# Designing a minibinder for a Paracoccus SH3 domain-containing protein

The target is an SH3 domain-containing protein from Paracoccus, possibly just one domain of it: MWKMVVAVGIACGTGLPMSAQQLDVPVVEHEGDGQAASCGLSEVRGLKAGGDGFLAIRSGPGTTYRKIGELHNGDRVNQFSAQGDWVGIATSDGIIDQPGVCANDGPARKLTGTGLGWVHSDWLLWIAP

The starting binder has 63 residues: DEIAEKYFKKAYREIRKQFSKNQLKKQAKKQGFGDMTKEEAIEAAKENKNGAAFVFAYFLLNQ

The predicted pose of the binder on its target:
Amino acid sequence: MWKMVVAVGIACGTGLPMSAQQLDVPVVEHEGDGQAASCGLSEVRGLKAGGDGFLAIRSGPGTTYRKIGELHNGDRVNQFSAQGDWVGIATSDGIIDQPGVCANDGPARKLTGTGLGWVHSDWLLWIAP
Amino acid sequence: DEIAEKYFKKAYREIRKQFSKNQLKKQAKKQGFGDMTKEEAIEAAKENKNGAAFVFAYFLLNQ
């Protein structure tokens, strides 16, 4: 009986990568007091229409890091700490493991979950806080 | 308007955790604040058209 259950369960393993890409450099939400926002909101703009039309999301702050996703003009992201011209972001459909994201009430913390990564800030238009 | 400047300064310090000075200059240009006079930037920030206006008013005042 246990043999049949094991055989069926294995057949689907190839279509399920790790649900969150592990970052080479973690995205960090800075310390907060629970009152001021501890992230920004930005929108992707300035990508060439008719070209490739995407902004790479990378595993760390630079072009030498792995590409782990894409954004397009009009996509909105929460943005966190920057390194150089790169900024840590969370996509709008991301699910962050830490509670109270963007309303941090405590020390700076590394974020985990889905939709986290690094983008070049030249293609972000800051909207808010 | 010294009270307003104190709020803008605090907001500027917060956004500098996310943008470098150079990136804020680029943001101001993209959003049309780079061509404003000091008085125009203050008026735009007081109208509260978006959350960024306060930060750009402070940034422009302290260039």

The site includes the target's strand residues G40, Q79–A82, W86, V87 and L124–W126, and its loop residues H30, E31, A37–C39, G84, D85, S121–W123 and P129. Below, residues are the binder's unless marked as the target's.

All structures here are modeled, so read every effect on binding as a prediction, not a measurement. The starting binder is the first working design, and it has no reliable placement on the target.

## The binder's first loop and flanking helices

Problem: Round 1 makes F19R in the loop and K26I in helix 2, where no contacts can yet be assigned. How does it compare with the start?

Solution: It ranks lower and is dropped. It has no reliable placement either, so contacts cannot explain why.

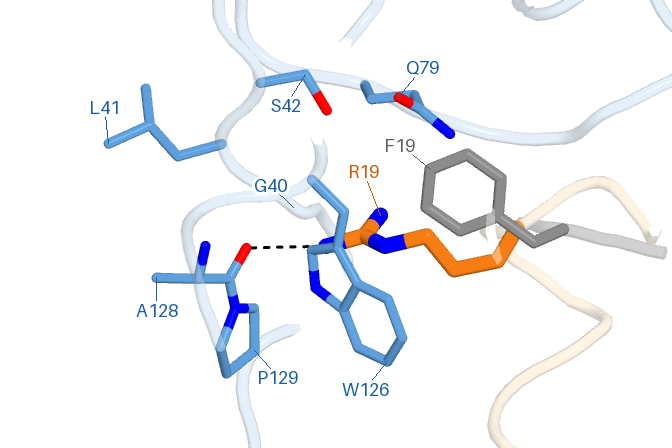
F19R near target Q79 and W126, with the old side chain gray, the new one orange and target residues blue. Only one of the repeated predictions is pictured each time, with dashes for its possible hydrogen bonds; the description keeps to bonds found in a majority of the models.

Problem: Round 2 tries K17H and Q18V in helix 1 with Q23H in helix 2, again without known contacts. What happens?

Solution: The trio is predicted to weaken binding and is discarded. The pose remains uncertain, and so does the cause.

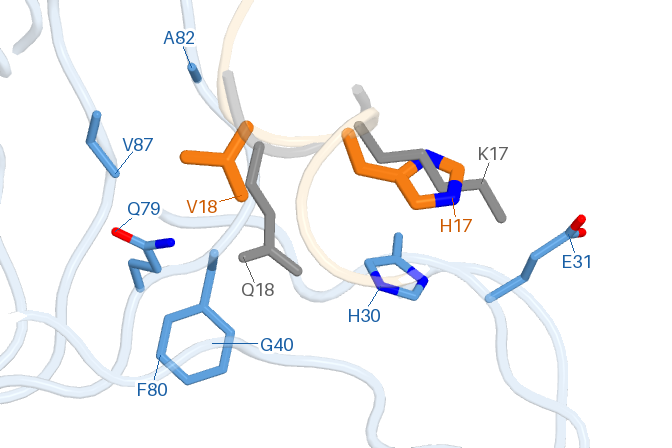
Q18V and K17H near target H30, E31 and Q79.

Problem: Round 3 changes two loop residues with no assignable partners, through F19M and S20T. What follows?

Solution: The pair is predicted to boost binding greatly and becomes the working design. A credible pose appears, with M19 against target W126 and T20 grazing target A82 and G84. Flexible methionine may fit the indole ring better than phenylalanine, though neither mutation is tested alone.

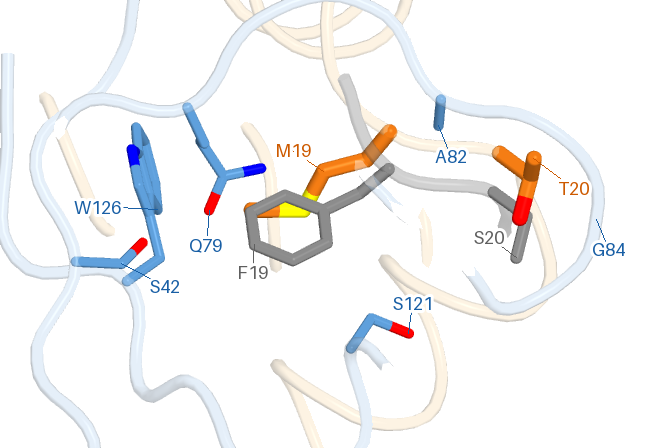
F19M and S20T with target A82, G84 and W126.

## Helix 2 and its neighbors

Problem: Round 4 combines K17Q and Q23D. K17 lies against target H30 and forms a salt bridge with target E31. Q23 hydrogen-bonds to the backbone of target G84 and W86 and touches target S121. How does the pair fare?

Solution: It ranks far lower and is rejected. The pose becomes unreliable, perhaps because one mutation removes a charge pair while the other puts an acid near target D85.

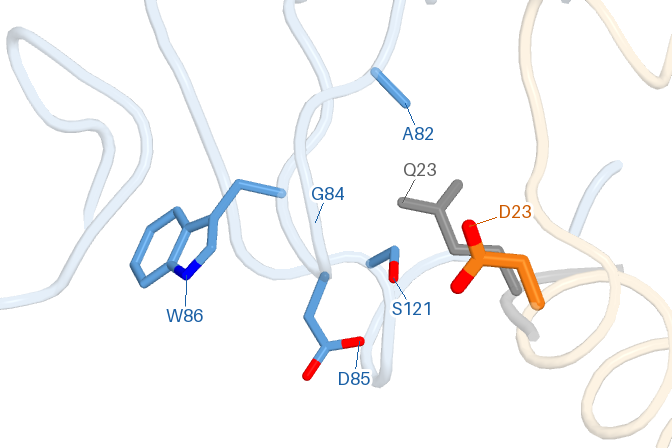
Q23D laid onto the earlier design's pose, near target G84, D85 and W86.

Problem: Round 5 makes Q18F, N22K and Q31N. Q18 touches target H30 and C39 and hydrogen-bonds with target H30, G40 and Q79. N22 skims target D85, while Q31 rests on target L125 and bonds to the backbone of target W126. What is the net effect?

Solution: The set is predicted to diminish binding and is not kept. F18 packs against target H30, C39, G40, Q79 and F80, and K22 pairs with target D85. However, N31 only brushes its partners, and Q23 loses its bond to target W86. The lost hydrogen bonds may outweigh the new contacts.

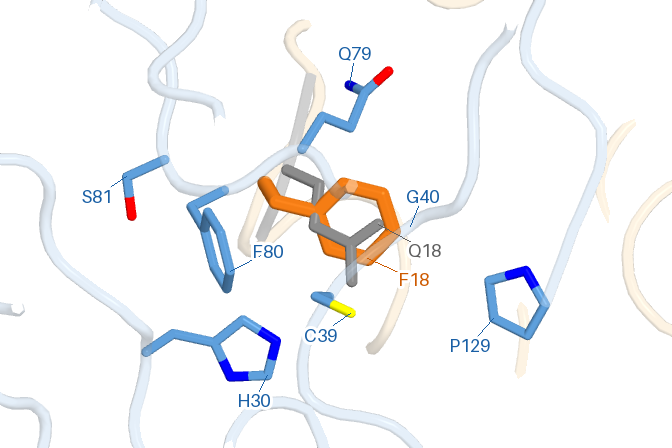
Q18F among target H30, C39, Q79 and F80.

Problem: Round 6 pairs Q23E, at the residue bonded to target G84 and W86, with F54D, at a helix 4 residue that packs against target W126. Where does it rank?

Solution: It ranks far lower, so the working design stands. No dependable pose remains. Glutamate has glutamine's length but cannot donate a side-chain hydrogen bond, and aspartate is a poor partner for an aromatic face. Either could be responsible.

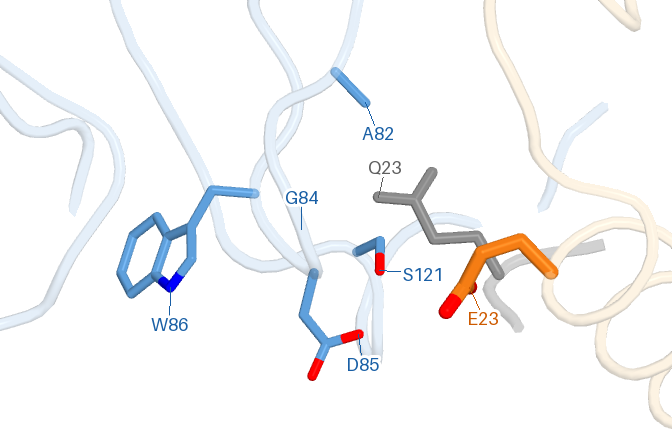
Q23E near target G84, W86 and S121.

Problem: Round 7 tries K26L and F54T. K26 forms a salt bridge with target D122, and F54 meets target W126. What results?

Solution: The mutations are predicted to weaken binding sharply and are dropped. L26 still touches target D122 but offers no charge, and T54 makes no lasting contact. Both losses plausibly matter.

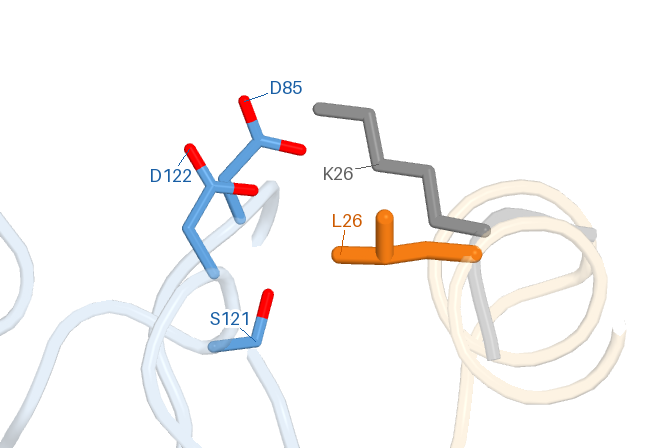
K26L beside target D122.

Problem: Round 8 makes K30E alone. K30 lies against target D122 and hydrogen-bonds to the backbone of target S121, D122 and L124. What does reversing its charge do?

Solution: The variant ranks far lower and is set aside, with no trustworthy pose. Lysine probably donates hydrogen bonds to a cluster of backbone carbonyls, which would repel glutamate, as would target D122.

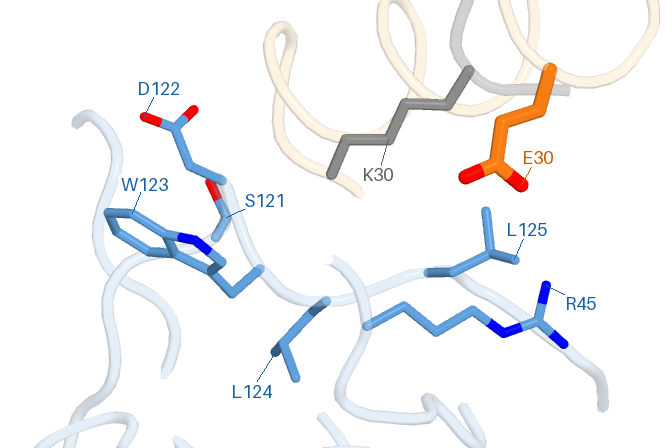
K30E near target S121, D122 and L124.

Problem: Round 9 combines M19R, T20Q and Q31N. M19 contacts target W126, T20 grazes target A82 and G84, and Q31 meets target L125 and W126. How does binding respond?

Solution: The combination is predicted to diminish binding greatly and is discarded. The placement becomes uncertain. Arginine may suit position 19 poorly, as round 1 also suggests, but it is never tested alone.

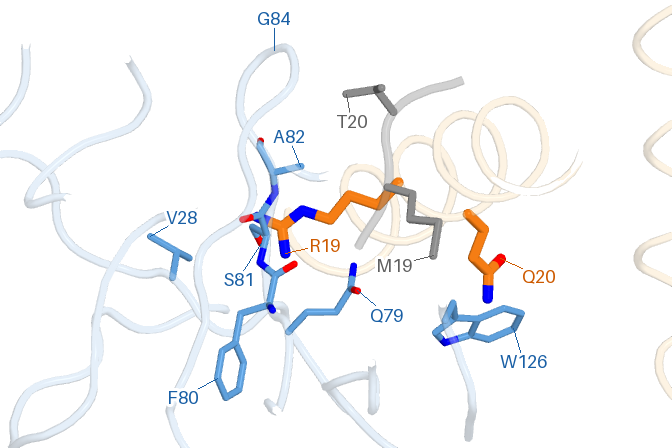
T20Q and M19R laid onto the earlier design's pose, near target A82, G84 and W126.

Problem: Round 10 makes only Q27D. Q27 packs against target L125 and W126 and hydrogen-bonds to the backbone of target L124 and W126. What is the effect?

Solution: This design ranks far lower and is rejected, with no convincing pose. Glutamine can both donate and accept hydrogen bonds along a strand edge, whereas aspartate is shorter and only accepts, which likely explains the drop.

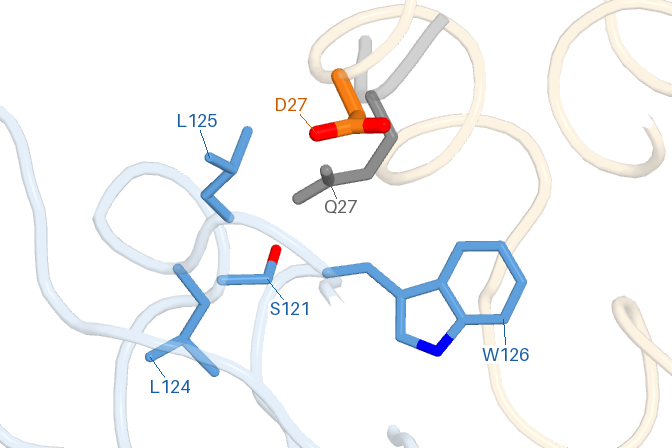
Q27D laid onto the earlier design's pose, beside target L124, L125 and W126.

## Helices 1 and 4, and position 31

Problem: Round 11 makes I15M, Q18F and N62Q. I15 touches target W126, Q18 contacts target H30, C39, G40 and Q79, and N62 has no regular partner. How do they fare together?

Solution: They are predicted to strengthen binding greatly, and all three enter the working design. M15 stays on target W126. F18 packs against target H30, S38, C39, F80 and W126 and retains the backbone bond to target Q79. Q62 makes no lasting contact, and K17 loses its salt bridge. Broader nonpolar packing may drive the gain, which would suggest that Q18F's companions caused the decline in round 5.

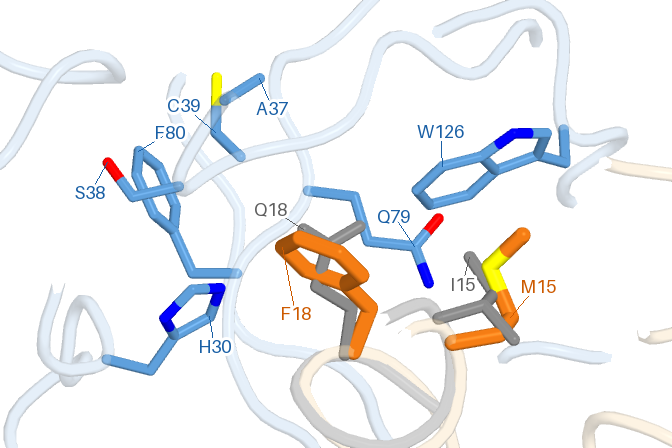
Q18F and I15M with target H30, C39, F80 and W126.

Problem: Round 12 introduces A53P in helix 4, where alanine has no steady target contact. What happens?

Solution: It ranks lower and is dropped. P53 has no steady partner either, so contacts do not explain the result. Proline may distort the helix next to F54.

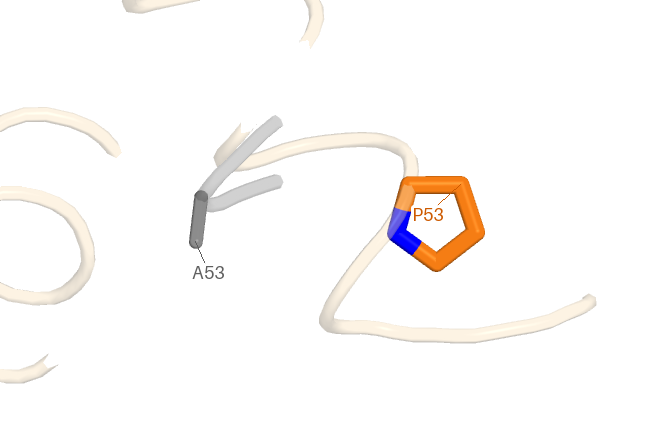
A53P, with the old binder laid onto the new pose and no target residue close enough to draw.

Problem: Round 13 tries F8E, Q31N and N50A. F8 has no regular target partner, Q31 bonds to the backbone of target W126, and N50 bonds to that of target P129. What is the outcome?

Solution: The set is predicted to weaken binding greatly and is not kept. E8 and A50 make no lasting contacts, N31 only skims target L125 and W126, and F54 leaves target W126. Lost bonds could be responsible, or E8 might disturb the binder's own packing.

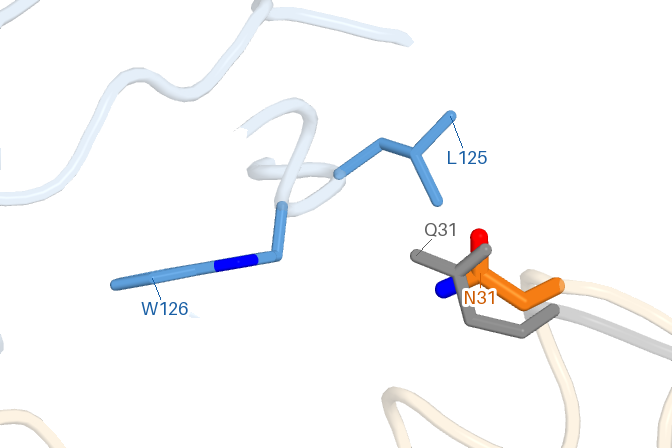
Q31N beside target L125 and W126.

Problem: Round 14 takes N50A alone, changing the residue bonded to target P129. How does it rank?

Solution: It ranks higher and joins the working design. A50 lightly touches target W126 and P129, and K17 regains its salt bridge with target E31. A small, helix-favoring residue may let the interface settle. Round 13's decline therefore probably comes from F8E, Q31N or both.

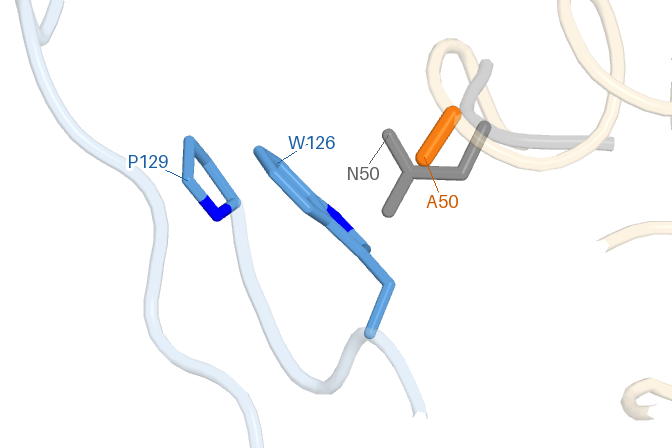
N50A near target W126 and P129.

Problem: Round 15 pairs Q31N with I42Y. Q31 holds target L125 and W126, while I42 in helix 3 has no steady target contact. What follows?

Solution: The pair is predicted to diminish binding sharply and is discarded. K30 picks up contact with target L125, but N31 loses the backbone bond and Y42 finds no partner. Asparagine, one methylene shorter, probably cannot reach far enough.

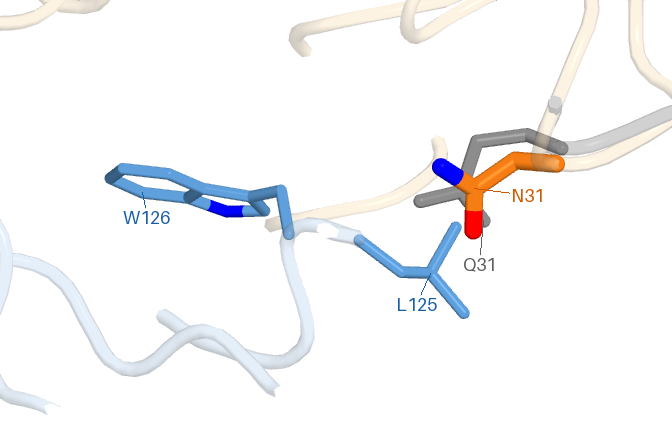
Q31N with target L125 and W126.

Problem: Round 16 combines A11G, Q31N and A53P. Of the old residues, only Q31 steadily contacts the target, at L125 and W126. Where does this variant land?

Solution: It ranks far lower and is rejected. N31 again makes only glancing contact, and K30 shifts its packing from target D122 to target L125. Glycine and proline may also destabilize their helices. Every variant with Q31N ranks lower, although none isolates it.

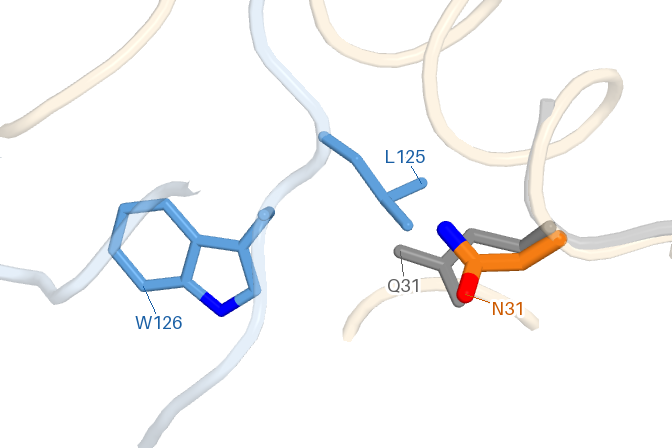
Q31N next to target L125 and W126.

## The whole interface

The best design, from round 14, carries I15M, Q18F, F19M, S20T, N50A and N62Q. It ranks far higher than the start and has a confidently predicted interface.

Its sequence is: DEIAEKYFKKAYREMRKFMTKNQLKKQAKKQGFGDMTKEEAIEAAKENKAGAAFVFAYFLLQQ

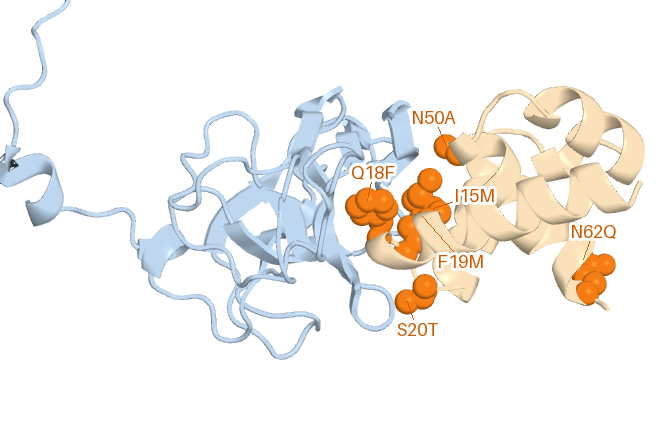
The final complex, with the target pale blue, the binder pale orange and side chains that differ from the start as orange spheres.

The predictions favor nonpolar side chains around target W126, supplied by M15, F18, M19 and F54, with a small alanine nearby at position 50. F18 also covers target H30, S38 and C39.

Along helix 2, they favor long hydrogen-bond donors that reach the target's backbone: Q23 for target G84 and W86, Q27 for target L124 and W126, K30 for target S121, D122 and L124, and Q31 for target W126. Positive charges at K17 and K26 complement target E31 and D122.

They disfavor acids at positions 27 and 30 and proline at 53, each tested alone. On the less certain evidence of combined mutations, they also disfavor acids at 23, arginine at 19, asparagine at 31 and small polar residues at 54.